# Changing the binding loops of an antibody Fv against a lipocalin-like protein

The target is a bacterial lipocalin-like domain-containing protein.

Target sequence: MKTILYPLVFLLALTLLSGSSKEKVQKNSLQGVWELVSRYSYDNNTVIDTVQNTDGYRQIKMYNNDKVMWTRFVPKDSVEWFGYGSYHITDSSLVERLEYGSESMMQIIDTMRVFSFKLEIDKESFSQITLDGEGNSMFSENYKRIE

Starting Fv, numbered sequentially along each chain: VH: QVQLTESGPGLVAPSQSLSITCTVSGFSLTDYAVHWVRQPPGKGLEWLVVINYEDKEYYNSALKSRLSISKDNSKSQVFLKMNSLQTDDTAMYYCARAGYLDYWGQGTTLTVSS VL: DIELTQSPATLSVTPGDSVSLSCRASQSVLGFLHWYQQKSHESPRLLIKYASQRASGIPSRFSGSGSGTDFTLSINSVETEDFGMYFCQQGYKYPVTFGGGTKLEIK

All structures and outcomes here are computed predictions, and experiments might show something different.

## 1. VH Asp31Asn/Gly99Asn/Tyr100Asn

In the starting Fv, the first parent, VH Asp31 forms salt bridges with target Arg97 and Arg113. The backbone of VH Gly99 hydrogen-bonds to target Thr111, and VH Tyr100 rests against target Met112. With asparagine at all three positions, the mutant scores far below the parent and is dropped.

No reliable complex is predicted, so contacts cannot identify the cause. Lost charge, crowding where glycine stood and a missing aromatic ring are not separated here.

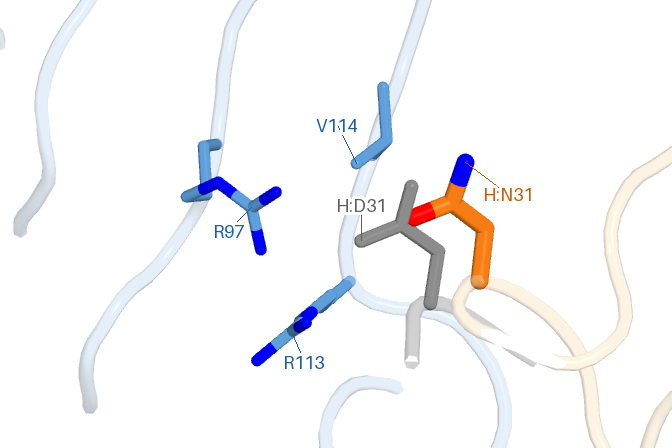
VH Asp31Asn beside target Arg97, Arg113 and Val114, with the old side chain in gray, the new one in orange and target residues in blue. Only one of the repeated predictions is pictured each time, with dashes for its possible hydrogen bonds; only those that persist from model to model count as bonds in the text.

## 2. VH Tyr32Phe/Ala98Val

VH Tyr32, in CDR-H1, lies against target Met112, while VH Ala98, in CDR-H3, only grazes target Thr111 and Met112. Changing them to phenylalanine and valine is predicted to be advantageous, and this mutant becomes the parent.

VH Phe32 keeps the methionine contact and VH Val98 joins it. VH Tyr53 also shifts its packing from target Asp110 to Met112. The nonpolar methionine probably suits this fuller hydrophobic enclosure, although neither change can be credited alone.

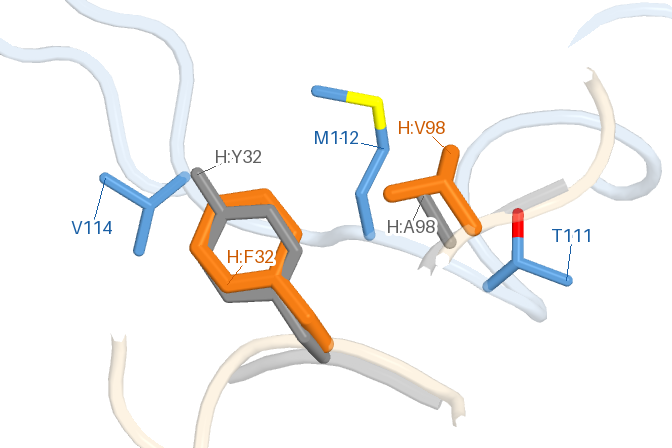
VH Tyr32Phe/Ala98Val with target Thr111, Met112 and Val114.

## 3. VH Phe32Ile/Val98Gly

VH Phe32 and Val98, both touching target Met112, become isoleucine and glycine. By the model, the mutant is less likely to bind, so the parent stays.

VH Ile32 only skims target Thr111, VH Gly98 scarcely reaches Thr111 or Met112, and VH Tyr53 swaps Met112 for Asp110 again. Removing the ring and the valine side chain appears to dismantle the enclosure around the methionine.

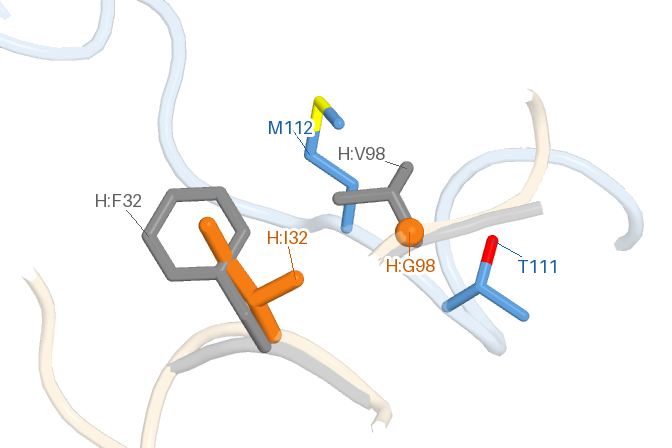
VH Phe32Ile/Val98Gly near target Thr111 and Met112, with the parent overlaid on the mutant's pose.

## 4. VH Asp31Pro and VL Arg54Asn

Besides its salt bridges, VH Asp31 makes a backbone-to-backbone hydrogen bond with target Arg113. VL Arg54 has only glancing contact with target Ile48 and Met138. Proline and asparagine at these respective sites are predicted to be severely damaging, and neither is kept.

The model cannot place this Fv with confidence. Proline lacks an amide hydrogen and restricts the backbone, so it may distort a loop that binds through its main chain. The VL change could also contribute.

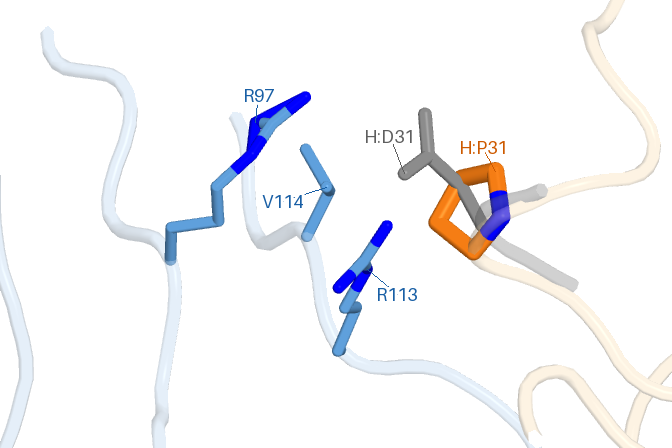
VH Asp31Pro overlaid on the parent's pose, with target Arg97, Arg113 and Val114.

## 5. VH Asn52Arg/Tyr53Val and VL Tyr92Ile

In CDR-H2, VH Asn52 hydrogen-bonds to both the backbone and side chain of target Asp110. VH Tyr53 bonds to the backbone of target Ile109 and lies against Ile109, Met112 and Arg113. VL Tyr92 contacts target Gln107. The triple mutant scores far below the parent and is discarded.

VH Arg52 gains a salt bridge to target Asp110, and VH Glu54 gains one to Arg113. However, the hydrogen bonds from VH positions 52 and 53 vanish, and VL Ile92 hardly reaches target Gln107. Target Arg113 loses its bond to VH Thr30 and its salt bridge to VH Asp31, while target Asp110 loses its bond to VL Tyr94. The new charge pairs apparently cannot replace this network.

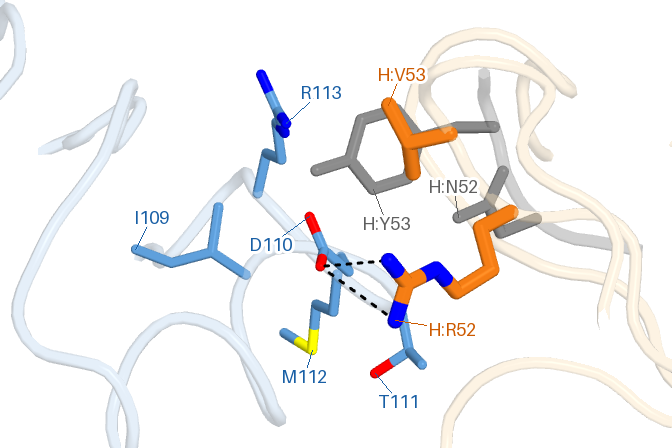
VH Asn52Arg/Tyr53Val beside the target segment from Ile109 to Arg113.

## 6. VH Asn52Arg/Tyr53Glu and VL Ser56Met

The VH residues that bond to target Asp110 and Ile109 now become arginine and glutamate. VL Ser56, which touches target Asp132 and Met138, becomes methionine. The model rates this mutant much less likely to bind, and the parent is retained.

No dependable binding geometry emerges. Disruption of the CDR-H2 hydrogen bonds is plausible, but the longer VL side chain may matter too.

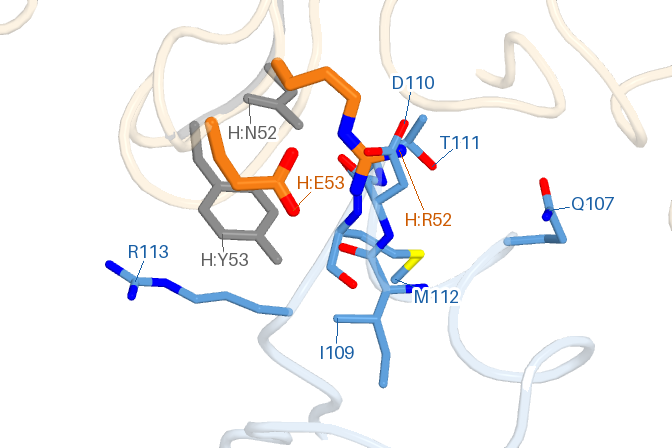
VH Asn52Arg/Tyr53Glu overlaid on the parent's pose, with target Gln107 and Ile109 to Arg113.

## 7. VH Tyr58Phe and VL Leu30Ala/Phe32Met

VH Tyr58 just brushes target Asp110. In CDR-L1, VL Leu30 contacts target Val79, and VL Phe32 sits against target Trp81 and the helical residues Ser104, Gln107 and Ile108. Together the three changes are predicted to be strongly damaging, and they are set aside.

Each new residue keeps its predecessor's partners, so local contacts do not readily explain the result. Elsewhere, despite some added VL contacts, VH Asp31 loses its backbone bond to target Arg113 and its contact with Val114, and VH Asn52 loses the Asp110 side chain. The smaller VL residues may let the Fv settle differently.

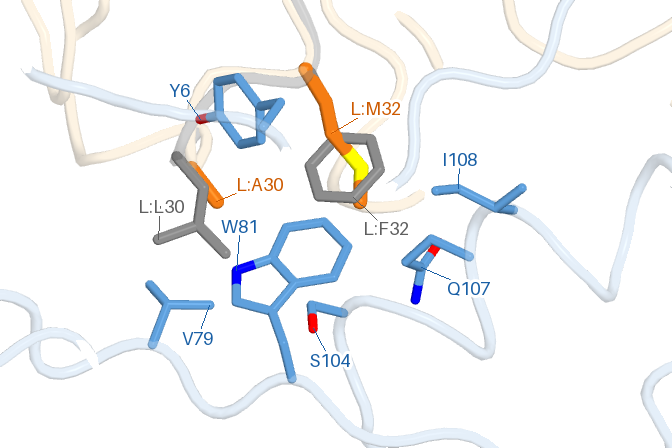
VL Leu30Ala/Phe32Met near target Val79, Trp81, Ser104, Gln107 and Ile108, with the parent overlaid on the mutant's pose.

## 8. VH Asn52Tyr/Tyr58Asn and VL Tyr92Leu

VH Asn52, bonded to target Asp110, and VH Tyr58, at the edge of that aspartate, exchange side chains. Leucine replaces VL Tyr92 beside target Gln107. The result scores far below the parent, which stays.

The complex is too uncertain to interpret. A bulky ring at VH 52 probably cannot reproduce the short reach of asparagine's hydrogen bonds, though that change is not tested alone.

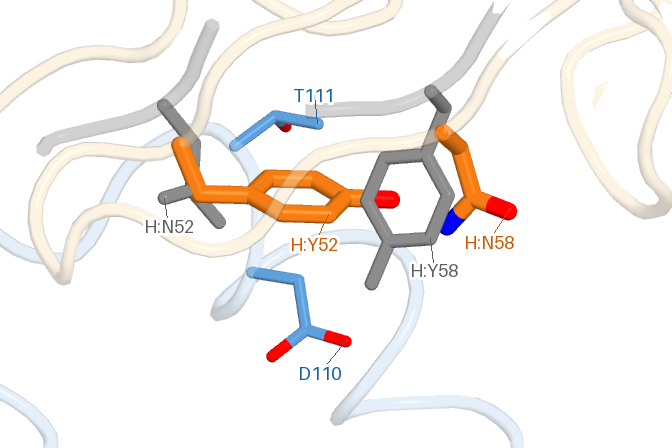
VH Asn52Tyr/Tyr58Asn with target Asp110 and Thr111.

## 9. VH Phe32Ile/Val98Gly and VL Leu30Tyr

The changes of mutant 3, at two residues touching target Met112, return with tyrosine in place of VL Leu30, the neighbor of target Val79. Binding is much less likely than for the parent, by the model, and the mutant is dropped.

There is no trustworthy structure to inspect. Because the VH pair alone costs less, the tyrosine seems to add a penalty in this background, perhaps through its bulk.

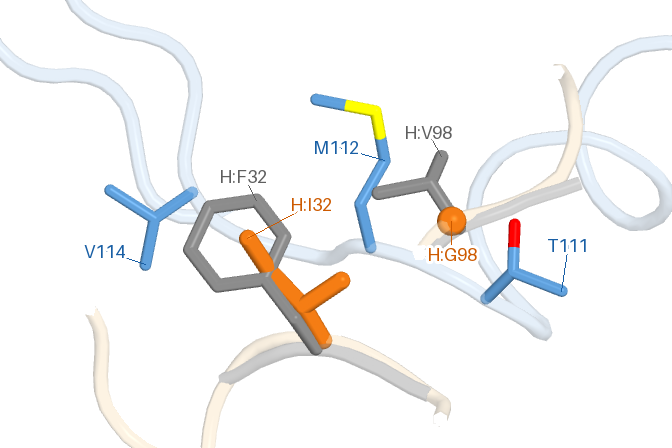
VH Phe32Ile/Val98Gly overlaid on the parent's pose, with target Thr111, Met112 and Val114.

## 10. VH Tyr53Phe and VL Ala55Val

VH Tyr53, hydrogen-bonded to the backbone of target Ile109, gives up its hydroxyl. VL Ala55, in marginal contact with target Met138, grows to valine. This mutant scores below the parent and is not kept.

VH Phe53 still touches target Ile109 and Arg113 but lacks the hydrogen bond and the Met112 contact. VL Val55 remains peripheral, making the missing hydroxyl the likelier cause.

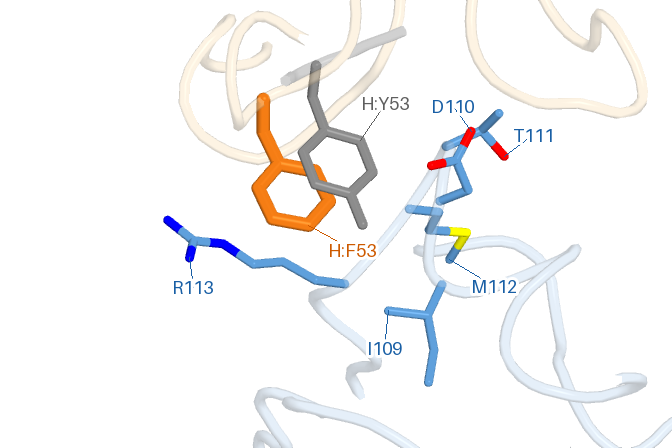
VH Tyr53Phe beside target Ile109 to Arg113.

## 11. VH Phe32Arg/Asn52Leu

Arginine replaces VH Phe32 against target Met112, and leucine replaces VH Asn52, the hydrogen-bond partner of target Asp110. The pair is predicted to be damaging, so the parent stands.

VH Arg32 still contacts the methionine and adds a bond to the backbone of target Val114, while VH Glu54 pairs with Arg113. But VH Leu52 touches target Asp110 without bonding, VL Tyr94 loses its bond to that residue, and VH Tyr53 leaves Met112. Depriving the aspartate of polar partners may outweigh the gains.

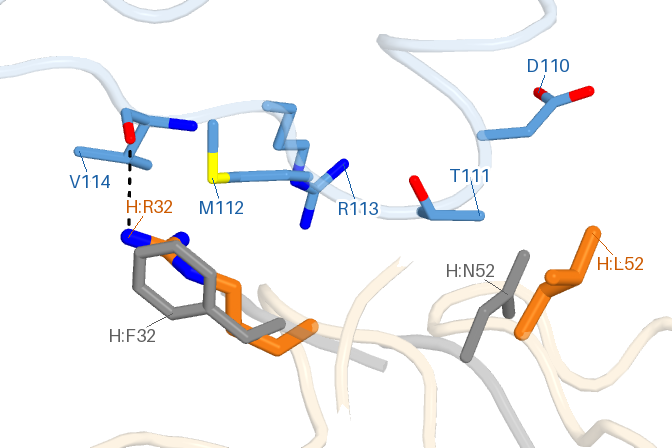
VH Phe32Arg/Asn52Leu beside target Asp110 to Val114.

## 12. VH Tyr58Arg and VL Lys93Arg/Tyr94Trp

VH Tyr58 makes only slight contact with target Asp110. In CDR-L3, VL Lys93 has no consistent target partner, and VL Tyr94 hydrogen-bonds to the same aspartate. With two arginines and a tryptophan installed, the mutant scores above the parent and replaces it.

VH Arg58 forms a salt bridge with target Asp110, and VL Arg93 forms another with Glu103. VL Trp94 keeps the bond to target Asp110 and adds packing against Thr111. VH Asn52 releases the aspartate's side chain but still holds its backbone. The likely benefit is that previously underused positions now pair with acidic helix residues while the backbone bonds survive. Each change's share is unknown.

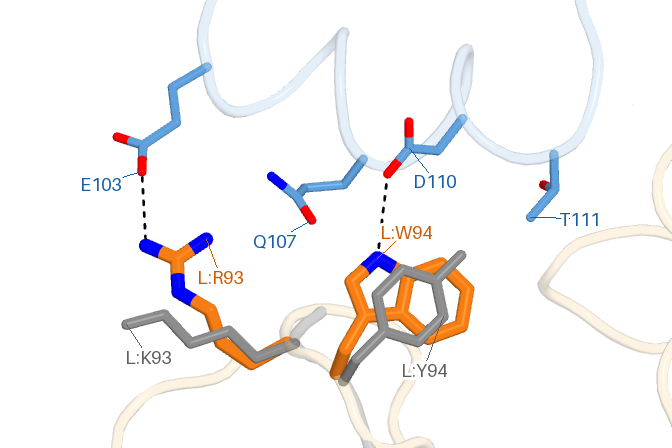
VL Lys93Arg/Tyr94Trp near target Glu103, Gln107, Asp110 and Thr111, with the parent overlaid on the mutant's pose.

## 13. VH Glu57Gln/Tyr100Phe

VH Glu57, which makes no lasting target contact, loses its charge, and VH Tyr100, against target Met112, loses its hydroxyl. The changes are predicted to be tolerated, with no clear gain, and are not carried forward.

VH Phe100 keeps target Met112 and also reaches Leu12, while VL Trp94 loses its bond to target Asp110. The ring seems sufficient at VH 100, in contrast to VH 53.

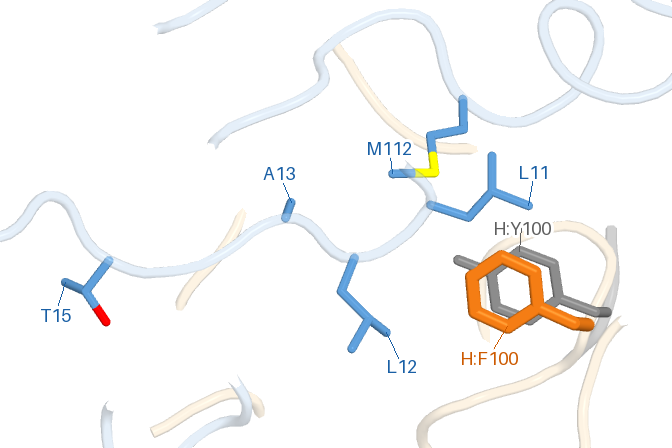
VH Tyr100Phe with target Leu11, Leu12, Ala13, Thr15 and Met112.

## 14. VH Asp31Asn and VL Tyr50His

VH Asp31, salt-bridged to target Arg97 and Arg113, becomes a neutral amide. Histidine replaces VL Tyr50 against target Ile108. The mutant scores about level with the parent, which is retained.

VH Asn31 hydrogen-bonds to both arginines and preserves the backbone bond and the contact with target Val114. VL His50 still meets target Ile108. Hydrogen-bond geometry therefore appears more important than charge at VH 31, which suggests that mutant 1 suffers mainly from its CDR-H3 changes, although the parents differ.

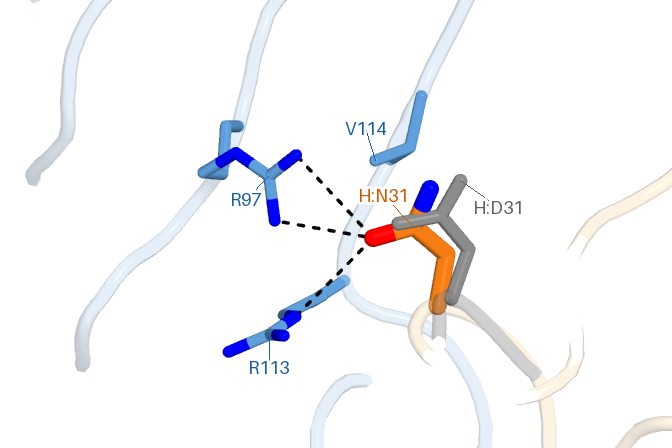
VH Asp31Asn with target Arg97, Arg113 and Val114.

## The final design and the target's preferences

The best design is mutant 12, carrying VH Tyr32Phe/Tyr58Arg/Ala98Val and VL Lys93Arg/Tyr94Trp. It scores far above the starting Fv, and its interface is predicted with moderate confidence.

Final sequence: VH: QVQLTESGPGLVAPSQSLSITCTVSGFSLTDFAVHWVRQPPGKGLEWLVVINYEDKERYNSALKSRLSISKDNSKSQVFLKMNSLQTDDTAMYYCARVGYLDYWGQGTTLTVSS VL: DIELTQSPATLSVTPGDSVSLSCRASQSVLGFLHWYQQKSHESPRLLIKYASQRASGIPSRFSGSGSGTDFTLSINSVETEDFGMYFCQQGYRWPVTFGGGTKLEIK

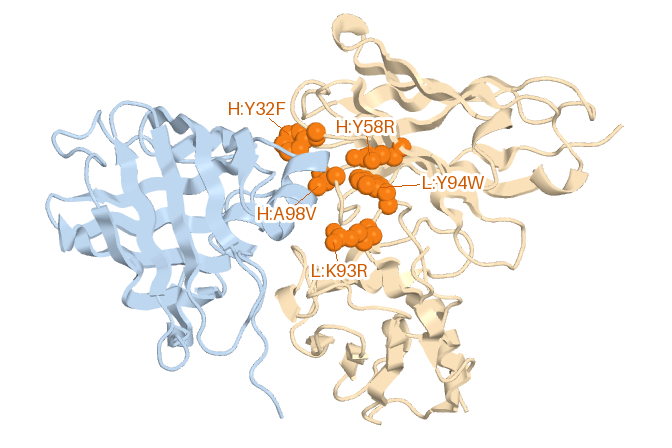
The final complex, with the target in pale blue, the Fv in pale orange and side chains that differ from the start as orange spheres.

The predictions favor a binder that holds the target segment from Ile109 to Arg113 through hydrogen bonds. These come from the backbones of VH Thr30, Asp31, Ala33 and Gly99, together with asparagine at VH 52 and tyrosine at VH 53. At VH 31, either aspartate or asparagine can engage the target arginines.

Around target Met112, the preferred side chains are hydrophobic: phenylalanine at VH 32, valine at VH 98 and an aromatic ring at VH 100. Target Asp110 and Glu103 are best matched by arginines at VH 58 and VL 93, combined with tryptophan at VL 94. Leucine at VL 30 and phenylalanine at VL 32 are worth keeping against target Val79, Trp81 and the adjoining helix.

Although the evidence comes from combined changes, the predictions disfavor proline at VH 31, replacing VH Asn52 or Tyr53, and trimming the side chains around target Met112 or in CDR-L1. New salt bridges appear useful where they leave the bonds to the target backbone intact.